Nanobody design against Moraxella phosphohistidine phosphatase SixA

Target, SixA: MKVIFVRHGKAAPYCEDDAGRDLTNFGRLQAQQTAEYLTEHYQLDLIIASPYNRADQTAKILLSQALALGQNPSFLSLSSITPDDDPVIAIDDLEYAVRTKLGEDLTGKCVAVVCHMPIVASIVAKLENLSPASFELAEARVLQMSVLAQGLATTQDTFIPDQPQ

Starting nanobody: QVQLQESGGGLVQAGGSLRLSCAASGSLSNIFLMGWYRQAPGKEREFVATIFDSGFIVYADSVKGRFTISRDNAKNTVYLQMNSLKPEDTAVYYCAVVLRESPGSGNLTAYWGQGTQVTVSS

Computed backbone of the complex, before any changes:
Amino acid sequence: MKVIFVRHGKAAPYCEDDAGRDLTNFGRLQAQQTAEYLTEHYQLDLIIASPYNRADQTAKILLSQALALGQNPSFLSLSSITPDDDPVIAIDDLEYAVRTKLGEDLTGKCVAVVCHMPIVASIVAKLENLSPASFELAEARVLQMSVLAQGLATTQDTFIPDQPQ
Amino acid sequence: QVQLQESGGGLVQAGGSLRLSCAASGSLSNIFLMGWYRQAPGKEREFVATIFDSGFIVYADSVKGRFTISRDNAKNTVYLQMNSLKPEDTAVYYCAVVLRESPGSGNLTAYWGQGTQVTVSS
Repeated sequence: MKVIFVRHGKAAPYCEDDAGRDLTNFGRLQAQQTAEYLTEHYQLDLIIASPYNRADQTAKILLSQALALGQNPSFLSLSSITPDDDPVIAIDDLEYAVRTKLGEDLTGKCVAVVCHMPIVASIVAKLENLSPASFELAEARVLQMSVLAQGLATTQDTFIPDQPQ
Repeated sequence: QVQLQESGGGLVQAGGSLRLSCAASGSLSNIFLMGWYRQAPGKEREFVATIFDSGFIVYADSVKGRFTISRDNAKNTVYLQMNSLKPEDTAVYYCAVVLRESPGSGNLTAYWGQGTQVTVSS
């Protein structure tokens, strides 16, 4: 299967209600560029997003694009992939969500996971058994793996949308 | 089962306005999003605007600032106000309604209208 990790687009400045920070207009543009790239190159079966507004909104832009192209992914919110969550717990929860939604035969399946720095870099690092590498805003990293577990993934593609100056 | 009834399409001169409506009826207990999509002859279908149950709205860049999506929750009706129309907006416009299959389910079912023709003459 392929698992595509996406960092959310640019969000409003830091405030006390961190989870409620919305995408900026530029963040929406970034999310749309990434959504166009991903739906052009991959057929999405499942979208999983952090419940934080910026990640949820990035994922909803991706869903809107996928539907236009006749893709019909399932859409889940997962509360264990917020910025400071434990990446080991996140991997276990992602594995459970993928298996529960897509079954045991994951051949040819494609899952998008929309979340945040720093957790997204930590998850990918553990899945590949490598040192963490930072994600740009709305960057997508496409991993190939047989099972969603540590040390079994290899990055096969990367897309980085326009970045703020 | 869900039924969608679209209205408001037609022929208009460039710079003109149209308002599309789509009334949804049937088993509508878990609407996740409502939206407008369009397809020009020989082109792939593209999204125009979507409105989610949370109130989050997405516009395609080509229509941003000219089109406005809105929803009447009491009537389960989605609207598209199209202003400053251009010949490039000529397409069949489809209403879409996406339901969650059950509460807390991630599984979605999309229902599509029959489409309404919008033709913008130069």

The target site is mostly helical, taking in R28, Q32 and much of D56 to L69, and continues through a loop into the strand S74 to L76, with K101 nearby. Numbering is sequential along each chain and follows no antibody scheme.

All structures and outcomes here are predictions from modelled complexes, not measurements. Each mutant is made from the incumbent, the best binder so far, and its changes carry forward only if it takes that place.

1. Q: Do S to W at position 54 and N to T at position 107 make the association less stable? A: Yes, far less stable in the prediction. Originally, S54 in CDR2 hydrogen-bonds to target K60, and N107 in CDR3 to target S74 and K101. The mutant docks differently, with W54 against target E104 and the T107 backbone bonded to target D92. The bulky tryptophan may not fit the original arrangement, though neither change is tested alone.

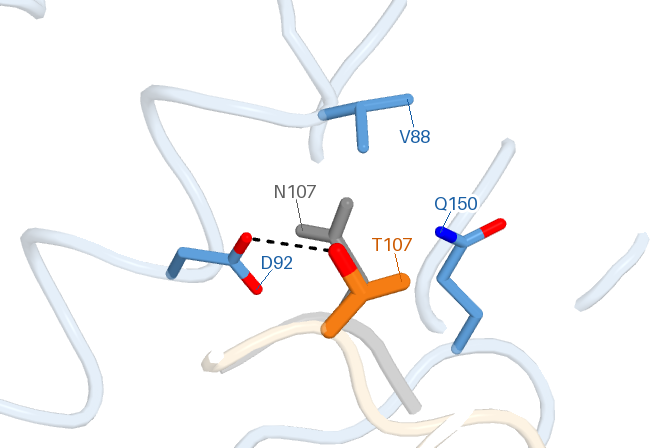
N to T at position 107, with the old binder overlaid on the new pose, the old side chain gray, the new one orange, and target V88, D92 and Q150 blue. Each close-up shows one of several predicted models, with close polar atoms joined by dashes; the description keeps to bonds found in a majority of the models.

2. Q: Does the mutant with F to Q at position 52 and R to H at position 100 retain less affinity than the incumbent? A: Yes, it is predicted to retain far less. F52 in CDR2 rests against target K60, while R100 in CDR3 only grazes target F75. The mutant cannot be placed reliably, perhaps because it loses the ring that covers the lysine's hydrocarbon stem.

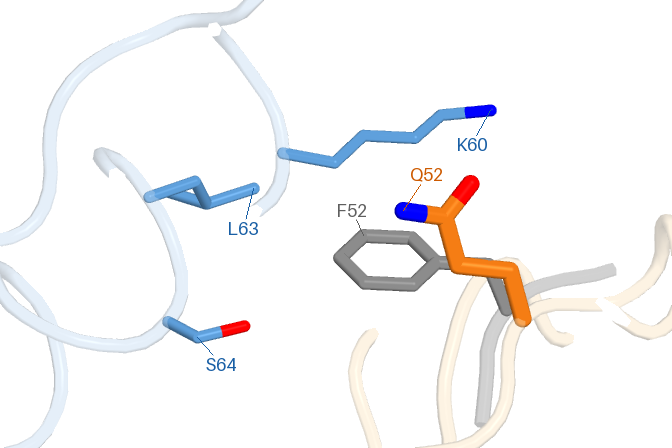
F to Q at position 52, overlaid on the earlier pose beside target K60, L63 and S64.

3. Q: What verdict would you give F to E at position 52? A: Unfavourable; predicted binding drops steeply. Glutamate could in principle pair with target K60, yet no dependable complex emerges. This single change suggests that the position needs nonpolar packing more than an opposite charge.

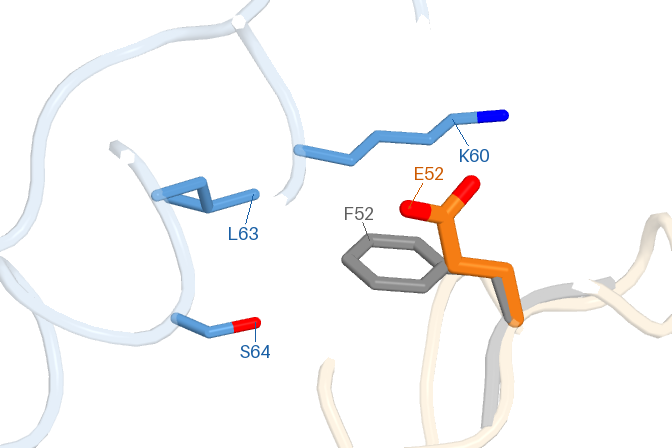
F to E at position 52, overlaid on the earlier pose beside target K60, L63 and S64.

4. Q: Is this binder improved by G to S at position 106 and N to T at position 107? A: It appears so in the model, and this mutant becomes the incumbent. S106 in CDR3 keeps glycine's backbone-to-backbone hydrogen bond with target F75, adding packing against target L76 and a hydrogen bond to target K101. T107 also bonds to that lysine but gives up target S74. The serine's added contacts plausibly help, although the two changes are not separated.

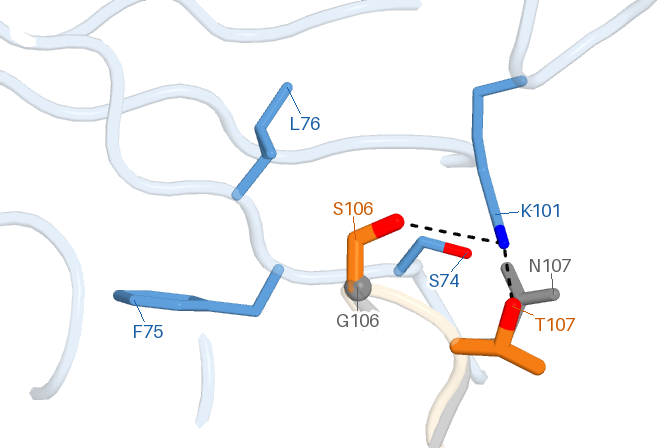
G to S at position 106 and N to T at position 107, with target S74, F75, L76 and K101.

5. Q: Will the target be bound less tightly after F to R at position 32? A: Yes, it is expected to be bound far less tightly. F32 in CDR1 nestles against target K60, L63 and F75. The mutant's placement is uncertain, but arginine probably suits neither this largely nonpolar patch nor the lysine's positive charge.

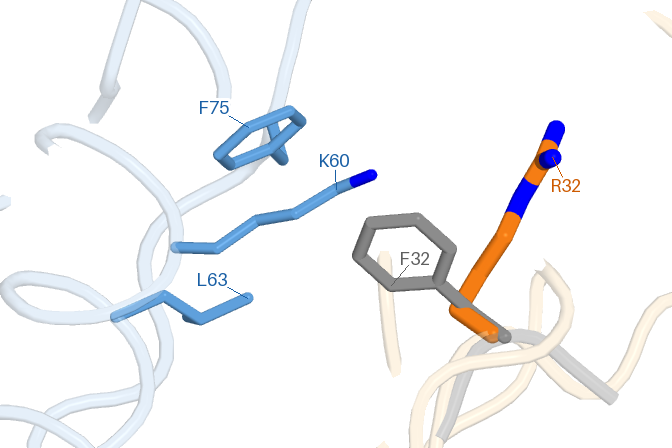
F to R at position 32, overlaid on the earlier pose beside target K60, L63 and F75.

6. Q: What does T to Y at position 50 do to binding? A: It greatly weakens predicted binding. The small T50 in CDR2 hydrogen-bonds to S64 on the target helix. Tyrosine carries its hydroxyl much farther out and likely crowds the helix, which could explain why no convincing docking is found.

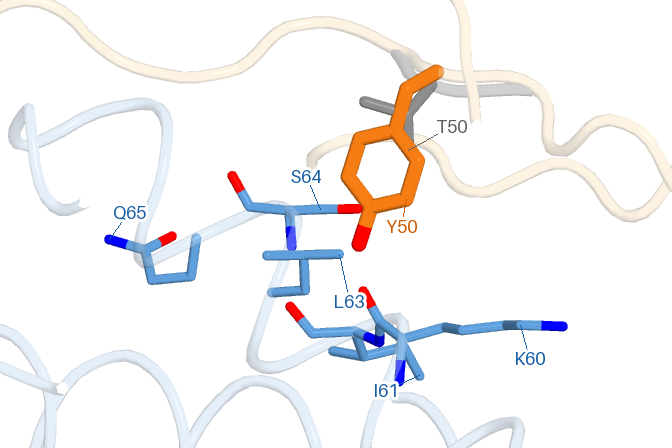
T to Y at position 50, overlaid on the earlier pose with target S64 and its neighbours.

7. Q: Do F to L at position 32, L to Y at position 33, T to Q at position 50 and L to F at position 108 make the association less stable? A: Yes, computed stability falls sharply, leaving the geometry unresolved. In the incumbent, F32 and L108 both lean on target L63 and F75, L33 meets target L67, and T50 bonds to target S64. Resizing them all may spoil a close fit, but no single change can be blamed.

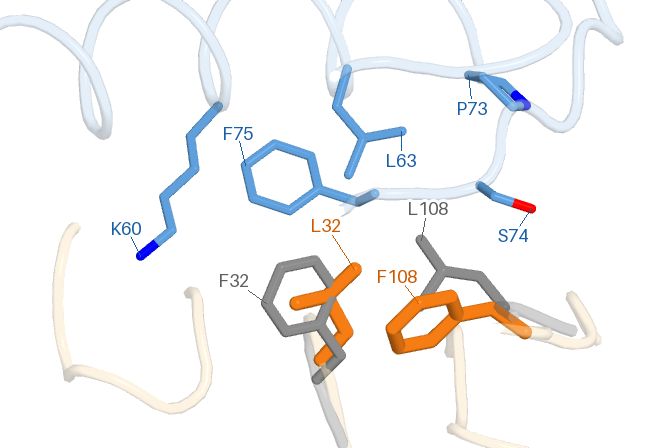
L to F at position 108 and F to L at position 32, overlaid on the earlier pose near target K60, L63 and F75.

8. Q: Does the mutant with T to P at position 107 retain less affinity than the incumbent? A: Yes, far less by prediction, and it finds no clear way to sit. Proline lacks the hydroxyl that T107 can offer target K101. Its rigid ring may also bend CDR3 where neighbouring S106 pairs with the target strand.

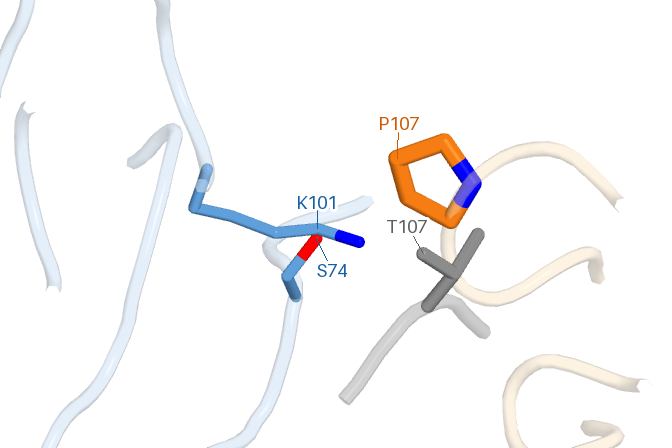
T to P at position 107, overlaid on the earlier pose beside target S74 and K101.

9. Q: What verdict would you give A to V at position 110? A: Favourable; modelled binding goes up, making this the incumbent. Either residue at this CDR3 position only brushes target L67 and N72, so the contacts do not explain the gain. Branched valine might steady the loop.

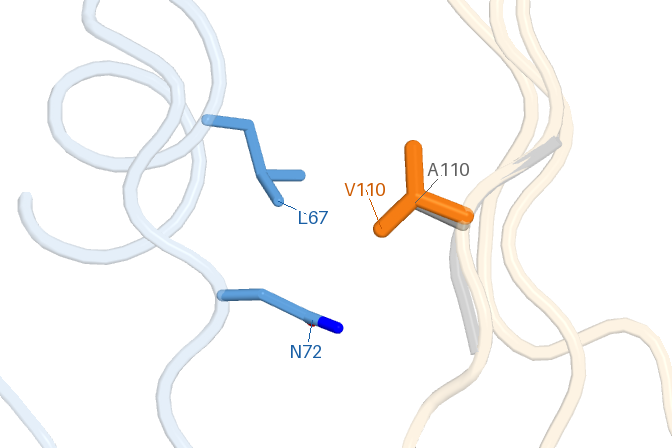
A to V at position 110, with target L67 and N72.

10. Q: Is this binder improved by L to V at position 33, T to S at position 50, F to V at position 56 and S to Q at position 106? A: It appears not; predicted binding worsens greatly, with no trustworthy arrangement. F56 in CDR2 lies across target R28, Q57, K60 and I61, a span valine is unlikely to cover. Positions 33 and 50 also shrink beside target L67 and S64, and position 106 grows beside the target strand, so several causes are possible.

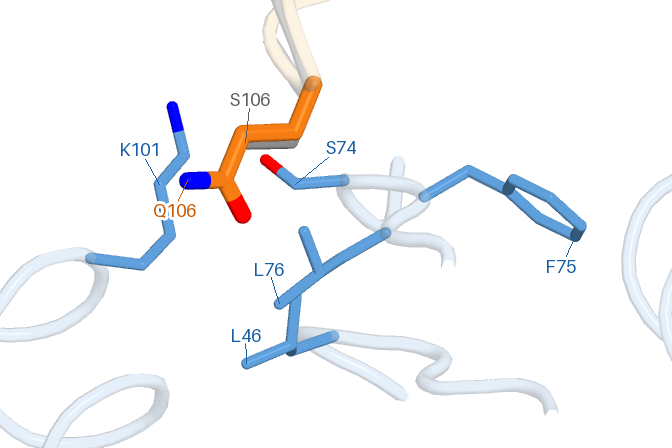
S to Q at position 106, with target L46, S74, F75, L76 and K101.

11. Q: Will the target be bound less tightly after D to S at position 53 and S to D at position 54? A: No, about equally tightly in the model, so the incumbent stays. Position 53 makes no lasting contact either way. D54 replaces a hydrogen bond to target K60 with a salt bridge, but repulsion from nearby target D56 may cancel the benefit.

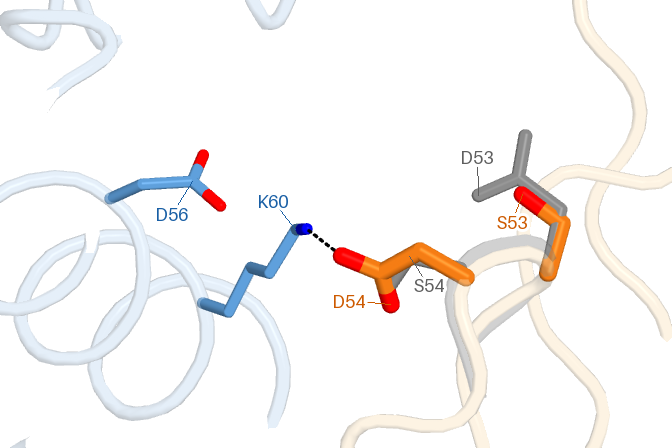
S to D at position 54 and D to S at position 53, with target D56 and K60.

12. Q: What do F to L at position 52, S to G at position 54, F to E at position 56 and S to R at position 106 do to binding? A: They severely weaken computed binding, and the docking becomes doubtful. The CDR2 changes strip rings and a hydroxyl from around target K60, while R106 would bring positive charge near target K101. Any of these could contribute.

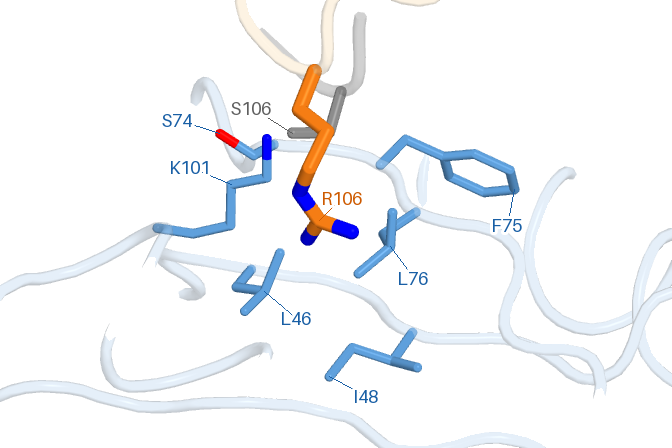
S to R at position 106, overlaid on the earlier pose near target F75, L76 and K101.

13. Q: Do I to L at position 31, V to A at position 58, E to A at position 101 and V to A at position 110 make the association less stable? A: No, predicted stability is about the same, and the incumbent remains. Binder positions 31 and 101 make no steady contact, A58 loosens the packing on target I61, and A110 undoes an earlier gain. New hydrogen bonds, from binder R45 to the target L67 backbone and from binder K64 to target N25, may compensate.

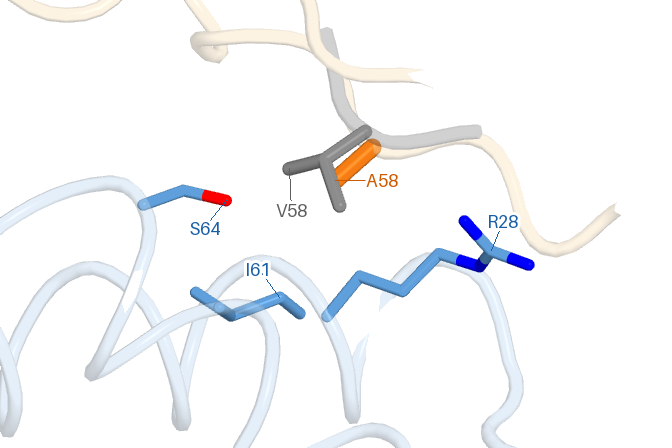
V to A at position 58, with target R28, I61 and S64.

14. Q: Does the mutant with only I to L at position 31 retain less affinity than the incumbent? A: No, expected affinity is about the same, and the change is not kept. Neither isomer at this CDR1 position engages the target consistently, which fits the flat result.

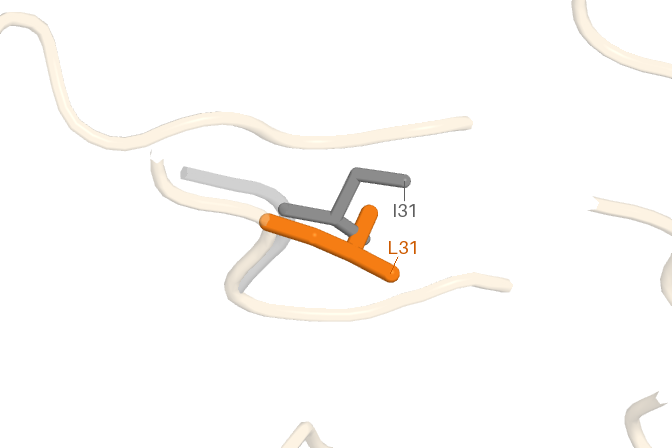
I to L at position 31, with no target residue close enough to draw.

15. Q: What verdict would you give F to Q at position 32, T to H at position 50, S to H at position 106 and L to A at position 108? A: Unfavourable; predicted binding falls a long way, and no reliable complex forms. Replacing F32 and L108 probably uncovers target L63, while the histidines may crowd target S64 and the strand. Their separate effects are unknown.

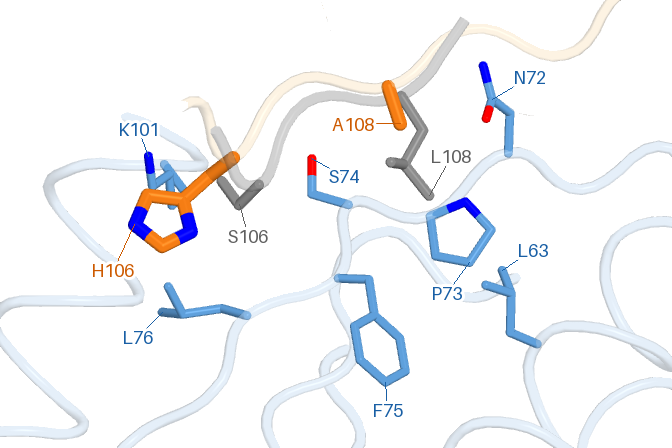
S to H at position 106 and L to A at position 108, overlaid on the earlier pose near target L63, N72, F75 and K101.

16. Q: Is this binder improved by I to L at position 31, S to D at position 54, V to A at position 58 and T to I at position 109? A: It appears so; predicted binding rises, and all four changes are kept. D54 forms a salt bridge with target K60, still close to target D56, and binder T50 now packs against target S64. A58 only skims target R28 and I61, while L31 and I109 make no lasting contact. Only the change at 109 is new, but the others have not appeared in this combination, so none earns sole credit.

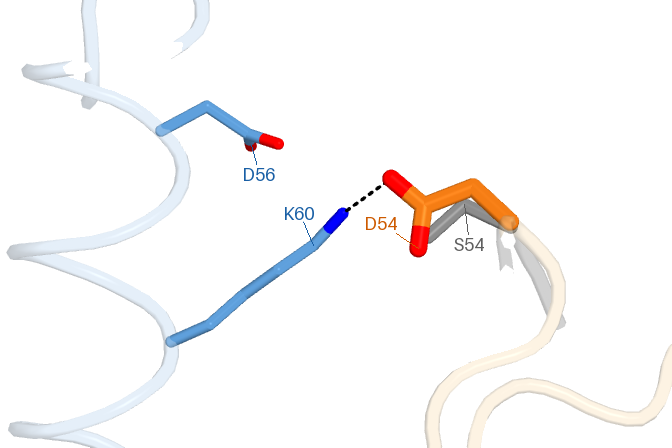
S to D at position 54, with target D56 and K60.

Mutant 16 is the best design overall, predicted to bind far better than the start: QVQLQESGGGLVQAGGSLRLSCAASGSLSNLFLMGWYRQAPGKEREFVATIFDDGFIAYADSVKGRFTISRDNAKNTVYLQMNSLKPEDTAVYYCAVVLRESPGSSTLIVYWGQGTQVTVSS

Its changed residues are L31, D54, A58, S106, T107, I109 and V110.

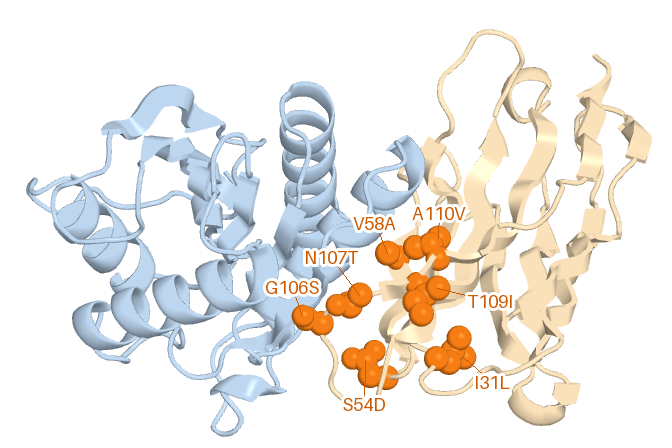
The final complex, with the target pale blue, the binder pale orange and side chains that differ from the start as orange spheres.

Against this target, the predictions favour phenylalanines at binder positions 32, 52 and 56, surrounding target K60 and covering the nearby nonpolar surface. L108 adds packing on target L63, and framework Y37, F47 and W112 lie against the helices. Small hydroxyl side chains suit position 50, facing target S64, and positions 106 and 107, where CDR3 meets the strand near target K101. Valine is favoured over alanine at 110, and position 54 accepts serine or aspartate.

The predictions argue against charged replacements at binder positions 32 and 52, a large ring at 50 and proline at 107. Bulk at 54 or 106 and loss of the ring at 56 also look risky, though that evidence comes only from combined changes.